The target was an archaeal DUF424 family protein.

Target sequence: MISVQFHENVVSLCDSELIGKTFEEGKHFLVVSEIFYRGEEMNKKKVIEVLKNAISINLVGKKTIAIALEEGFIQKKDIIHIQGVPHVQIYAF

Starting minibinder: QPRPYNQLLDPEFIRELAKEIKKGGKKFTPPAAVYNSPELILLAALFARLIRKMSLEEVKEKVLEKAPEEYKEVVEEFFEKFKEALAQ

Co-folded model of the target and the binder:
């Protein structure tokens, strides 16, 4: 399942099992905080609809990012990995 | 006292952000320090929403209004350096 939280200017989408975890590698810290990432549990169809309407996005996890990549919302160059966990942040003008 | 968010003041980040905005680009990726801080994520998203809708001074005022007190100094310095980068 994918947890989706709507913030005023950004939508977070996160593989639900990663919420509450911290990943660290080199200069990168990814804290998958409940306050920011926990929201409505969504299937692939709903996630695609959310991404179609999103402006700025914050994505965490293999399942979430696979959907966004397959559907063309992100490119491979947008993805960083922290302890094997893929993460995307795009802030759109 | 010192915070890891000094990456917001990284000259290369600021230069690339200014370049992206001047060329009519559509997006940016923040420096690593933001990954740790929901507050900085929200400020970055706010900056992105406003930067092409009003003057730089107006954007600065709105971002500072939302910034936690401990971030206000680095945000002020970011806008000073960003303004210089836009002028180049």
């Amino acid at each position: 399942m994918i947890s989706v939280q709507f913030h005023e200017n950004v939508v977070s989408l996160c593989d639900s099992e990663l919420i509450g975890k911290t990943f660290e590698e080199g200069k990168h810290f990814l804290v998958v905080s409940e306050i920011f990432y926990r929201g409505e549990e969504m299937n692939k169809k709903k996630v695609i609809e959310v991404l179609k309407n999103a402006i700025s996005i914050n994505l965490v996890g293999k399942k979430t990012i696979a959907i966004a990549l397959e559907e063309g919302f992100i490119q491979k160059k947008d993805i960083i990995h922290i302890q094997g966990v893929p993460h995307v942040q795009i802030y759109a003008f | 006292q010192p915070r890891p968010y000094n990456q917001l003041l990284d000259p290369e980040f600021i230069r690339e952000l200014a370049k992206e905005i001047k060329k009519g680009g559509k997006k940016f990726t923040p420096p690593a320090a933001v990954y740790n801080s929901p507050e900085l994520i929200l400020l970055a998203a706010l900056f992105a929403r406003l930067i092409r809708k009003m003057s730089l001074e107006e954007v600065k005022e709105k971002v500072l209004e939302k910034a936690p007190e401990e971030y206000k100094e680095v945000v002020e310095e970011f806008f000073e350096k960003f303004k210089e980068a836009l002028a180049q």

Every structure and outcome here came from computer prediction, and real binding may differ.

## A45→K

We begin in the binder's second helix, where A45 sat against the target's N9, V10 and Y91. A45→K brought a large loss in predicted affinity relative to the starting design. The mutant could not be placed reliably on the target, probably because a long, charged lysine did not fit where a methyl group had.

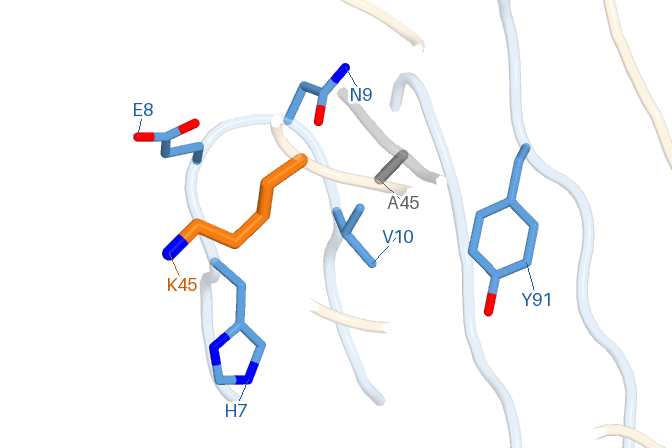
A45→K near target H7, E8, N9, V10 and Y91, with the old side chain gray, the new one orange and target residues blue. Dashes in these pictures mark polar contacts in a single prediction; the text follows the consensus of the predictions, so the two can differ.

## F28→Y + I51→L

The binder's loop residue F28 made a backbone hydrogen bond with target Y91 and touched both Y91 and F93. Binder I51 also met F93. With the current lead as reference, predicted affinity decreased. Both replacements kept those contacts, while binder R49 lost target I55. Neither mutation could be blamed individually.

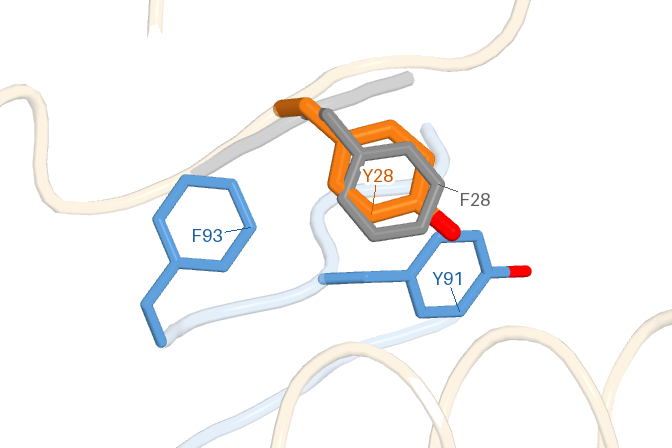
F28→Y beside target Y91 and F93.

## F28→Y + A48→W

The same tyrosine was paired with tryptophan at A48, a second-helix residue resting on target Y91. Judged against the current lead, this mutant's modelled hold was far looser. No dependable complex emerged. Crowding by the bulky tryptophan was plausible, though it was not tested alone.

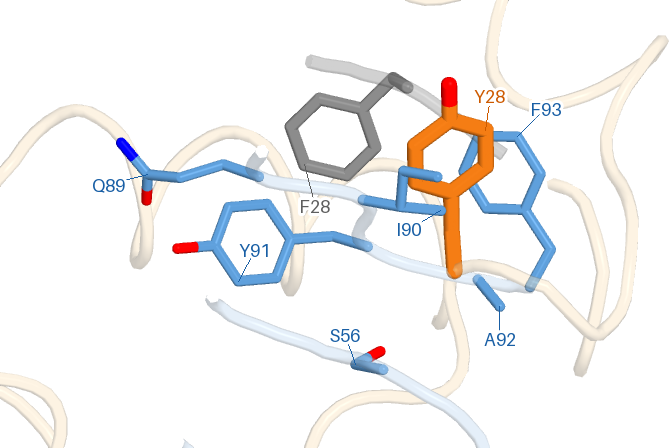
F28→Y, overlaid on the earlier pose, with target S56, Q89, I90, Y91, A92 and F93.

## R49→E

One residue along, binder R49 lay against target N9 and I55. According to the prediction, R49→E made the binder worse at holding the target. Glutamate only grazed target N9 and A92, and binder N36 lost target F29. Shorter reach or reversed charge may have been responsible.

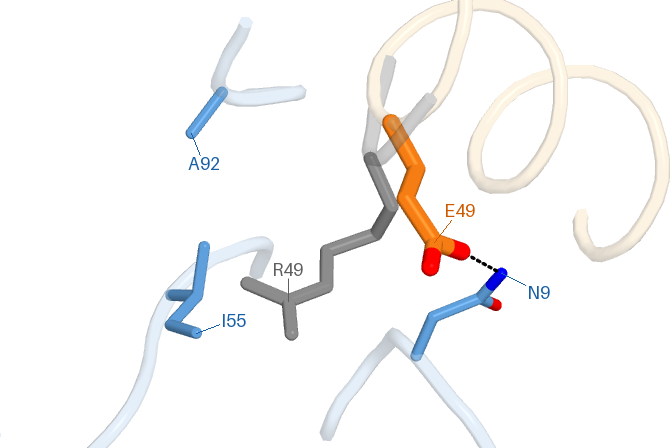
R49→E with target N9, I55 and A92.

## I21→E

In the binder's first helix, I21 touched target F93. With I21→E, computed affinity fell sharply. The model found no convincing bound arrangement, suggesting that a carboxylate was poorly suited to this hydrophobic spot.

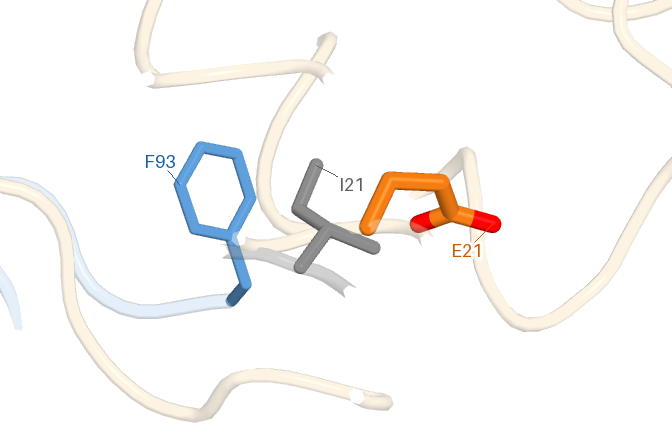
I21→E next to target F93.

## K26→Q + F28→Y

Binder K26 and F28 formed backbone hydrogen bonds with target F93 and Y91, respectively. The double mutant came out about level in predicted affinity and was not kept. Both bonds survived, as main-chain bonds can, although Y28 stopped packing against Y91. Binder T29 also lost its hydrogen bond to target Q89, and binder R49 lost target I55. This tolerance of tyrosine cast suspicion on I51→L and A48→W in the earlier pairs.

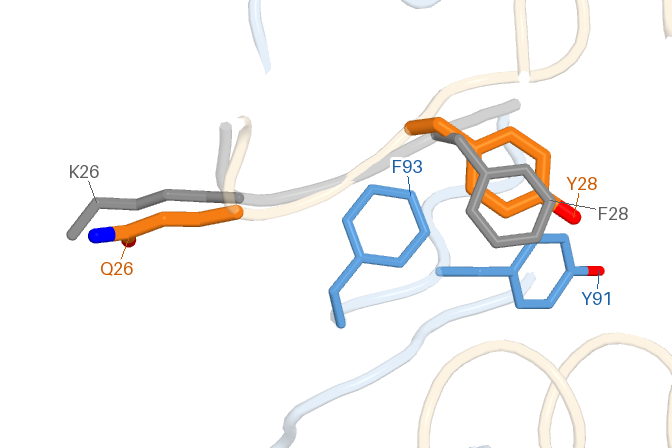
K26→Q + F28→Y alongside target Y91 and F93.

## F28→I + I41→E

Binder F28 lay against target Y91 and F93, and second-helix I41 against target F36 and Y91. Following these mutations, expected affinity dropped below that of the current lead. Both positions kept their partners, and E41 added hydrogen bonds to target N58, Q89 and Y91, while other contacts came and went. The new bonds may not have repaid the cost of stripping water from glutamate, but the missing ring at 28 could also have mattered.

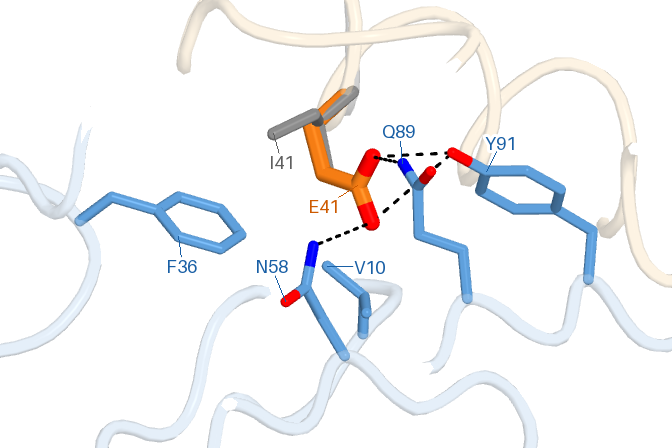
I41→E among target V10, F36, N58, Q89 and Y91.

## F28→D

Here F28 alone was changed, giving up the ring that met target Y91 and F93. The predicted hold was much looser than the current lead's. No trustworthy pose remained, presumably because a short, charged aspartate could not replace that hydrophobic packing.

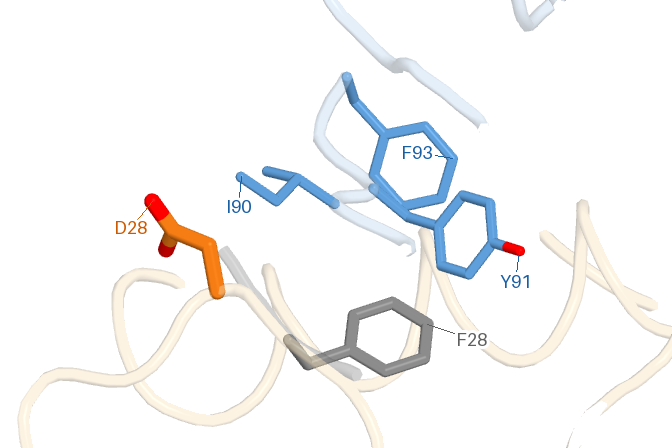
F28→D with target I90, Y91 and F93.

## R52→Y

R52, in the binder's second helix, leaned on target F93. In the prediction, R52→Y made the binder far worse at holding on. Its placement became uncertain, and perhaps a rigid ring could not follow the path of the flexible arginine.

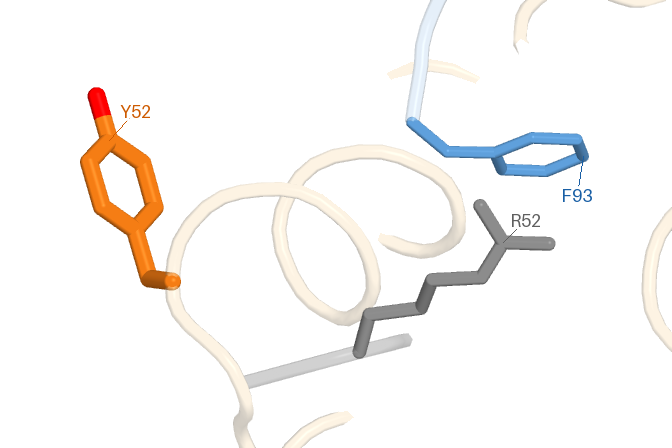
R52→Y, overlaid on the earlier pose, beside target F93.

## P38→L

Binder P38, early in the same helix, contacted target F36. When it became leucine, modelled affinity fell steeply. Yet L38 kept F36 and added target I35, so the contacts did not explain the loss. The site may prefer a compact residue.

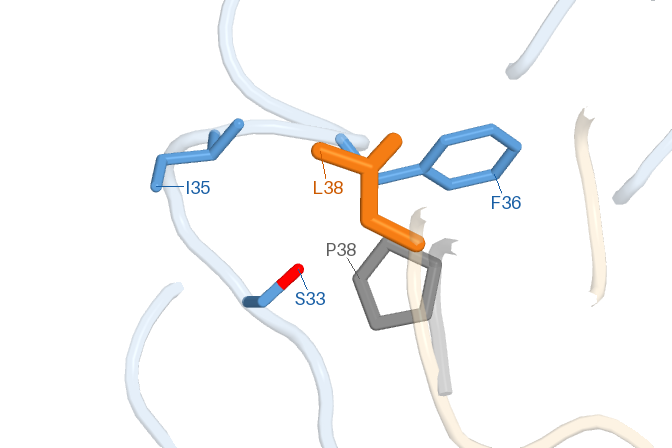
P38→L near target S33, I35 and F36.

## A48→L

We return to binder A48 and its contact with target Y91. A48→L alone produced a large loss of predicted affinity. As with the tryptophan-containing mutant, no reliable complex appeared, suggesting that this face of the helix had little room to spare.

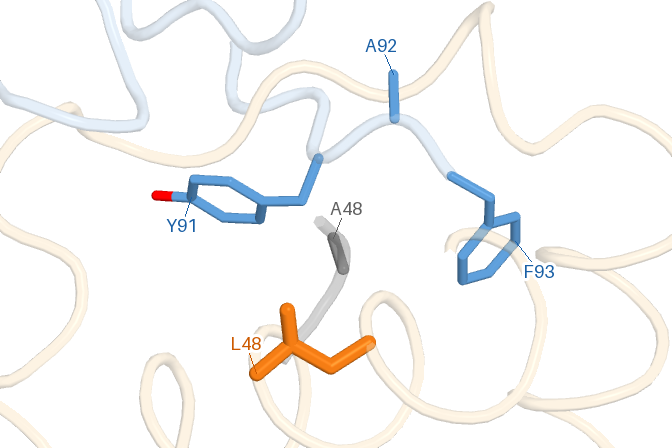
A48→L, overlaid on the earlier pose, with target Y91, A92 and F93.

## K26→I + P38→A

Binder K26 bonded through its backbone to target F93, and binder P38 touched target F36. After both mutations, computed affinity was roughly maintained, and the starting design remained the current lead. Both interactions persisted, although binder A44 and A45 lost target Y91. Position 26 seemed to work through its main chain, and alanine at 38 fitted a preference for small residues.

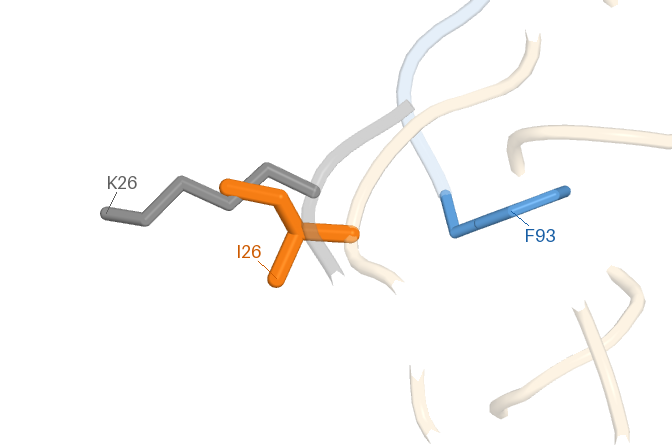
K26→I beside target F93.

## I21→V

This mutation trimmed one carbon from binder I21, a neighbour of target F93. The modelled hold was neither clearly firmer nor looser, so isoleucine stayed. Valine still reached F93. Set beside the glutamate result, this suggested that hydrophobic character mattered more than exact size.

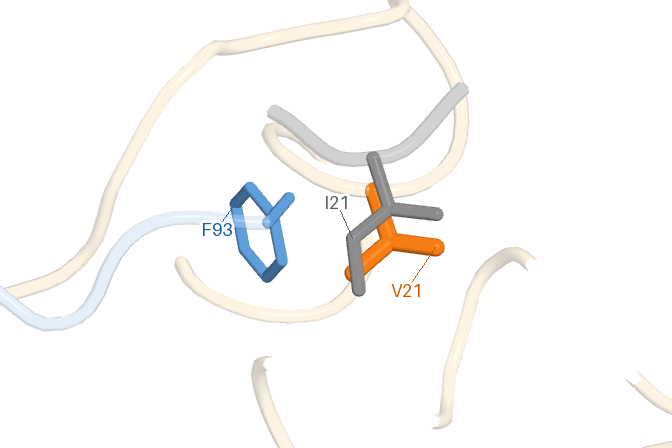
I21→V next to target F93.

## Q1→G + A33→G

Neither of these binder loop residues had a steady contact with the target. According to the prediction, the two glycines made the binder better at holding it, and this mutant became the current lead. G33 just brushed target H28, while K66, in the binder's third helix, gained a salt bridge with target E8. Added flexibility may have let the binder settle differently, but neither mutation was tested separately.

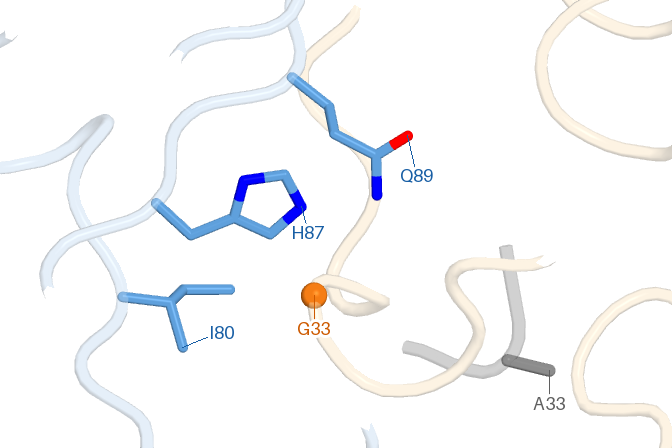
A33→G, with the old binder overlaid on the new pose, near target I80, H87 and Q89.

## T29→V + L42→K

In the current lead, loop residue T29 only skimmed target D78, Q89 and I90, while second-helix L42 met target H7 and F36. With this pair of mutations, predicted affinity rose, and both were carried forward. V29 now rested against D78, and K42 kept both of leucine's partners. Valine may have fitted more snugly, or lysine may have supplied similar packing with a water-friendly tip. Their contributions could not be separated.

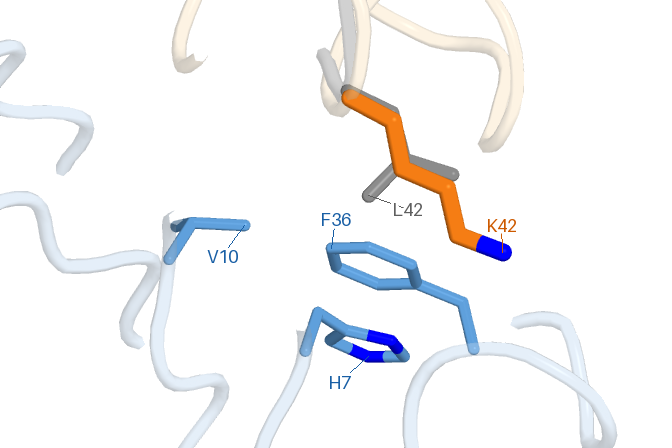
L42→K with target H7, V10 and F36.

## A32→D

The binder's loop residue A32 now made only glancing contact with target H28. Following A32→D, expected affinity increased, and the mutant took over as the current lead. Aspartate nestled against the target's K27, forming a salt bridge, and made a backbone hydrogen bond with target H28. Binder E20 also came to touch target F93. Pairing opposite charges was the likeliest source of the gain.

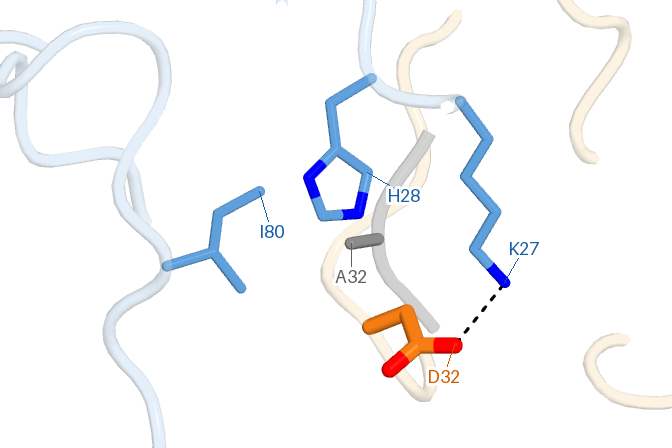
A32→D among target K27, H28 and I80.

## E20→D

E20→D shortened that first-helix neighbour of target F93 while preserving its charge. Against the current lead, the predicted hold was looser. Aspartate had no lasting target contact, so glutamate's extra methylene was probably needed to reach the ring.

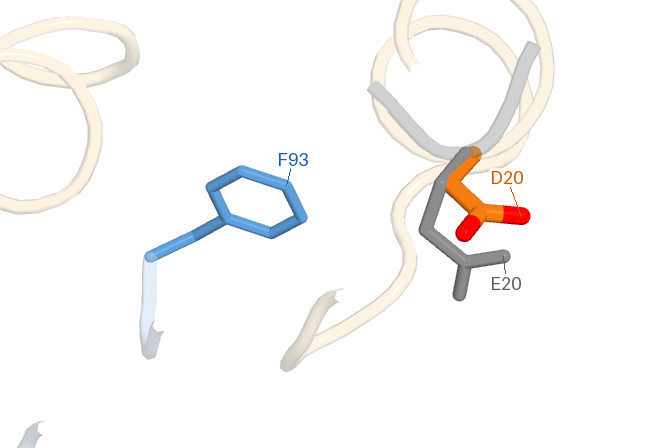
E20→D with target F93.

## K27→W

The binder's own K27 lay against target I90. The model predicted that K27→W made the binder worse at holding the target. Tryptophan kept I90 and binder R49 gained packing with target N9, but binder E20 lost target F93. The bulky ring may have shifted the neighbouring interface.

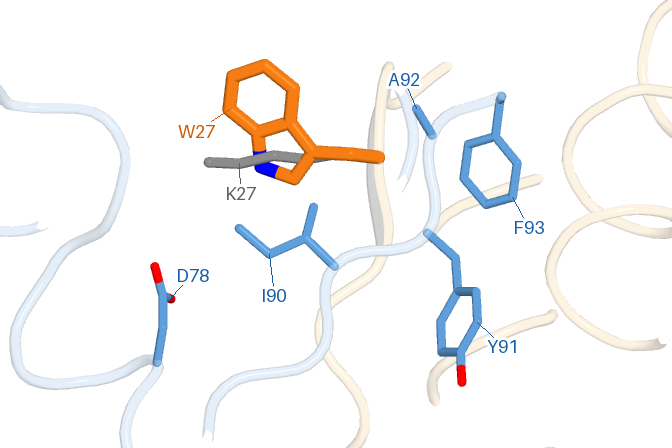
K27→W near target D78, I90, Y91, A92 and F93.

## The overall lead and its lessons

The best design carried Q1→G + T29→V + A32→D + A33→G + L42→K, and its predicted binding was far better than the starting design's.

Final sequence: GPRPYNQLLDPEFIRELAKEIKKGGKKFVPPDGVYNSPELIKLAALFARLIRKMSLEEVKEKVLEKAPEEYKEVVEEFFEKFKEALAQ

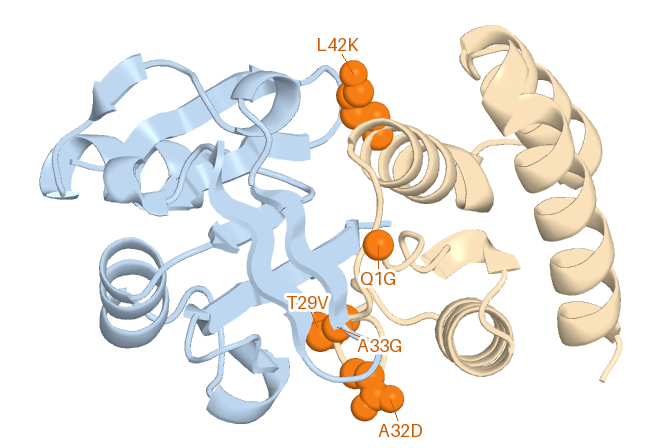
The final complex, with the target pale blue, the binder pale orange and side chains that differ from the start as orange spheres.

So what did this target want? The predictions favored a close, largely nonpolar fit around its Y91 and F93. On the binder, that meant backbone hydrogen bonds from positions 26 and 28, an aromatic ring at 28, a hydrophobic residue at 21, alanines at 45 and 48, and the reach of E20, R49 and R52. The side chain at 26 could vary, while compact proline or alanine at 38 suited target F36.

Around that core, the predictions favored complementary charges, with binder D32 facing target K27 and binder K66 facing target E8. The binder's G1 with G33, and V29 with K42, were supported only as pairs.

The predictions argued against acids at binder positions 21, 28 and 49, larger side chains at 38, 45 and 48, and bulky rings at 27 and 52, even where a replacement added contacts.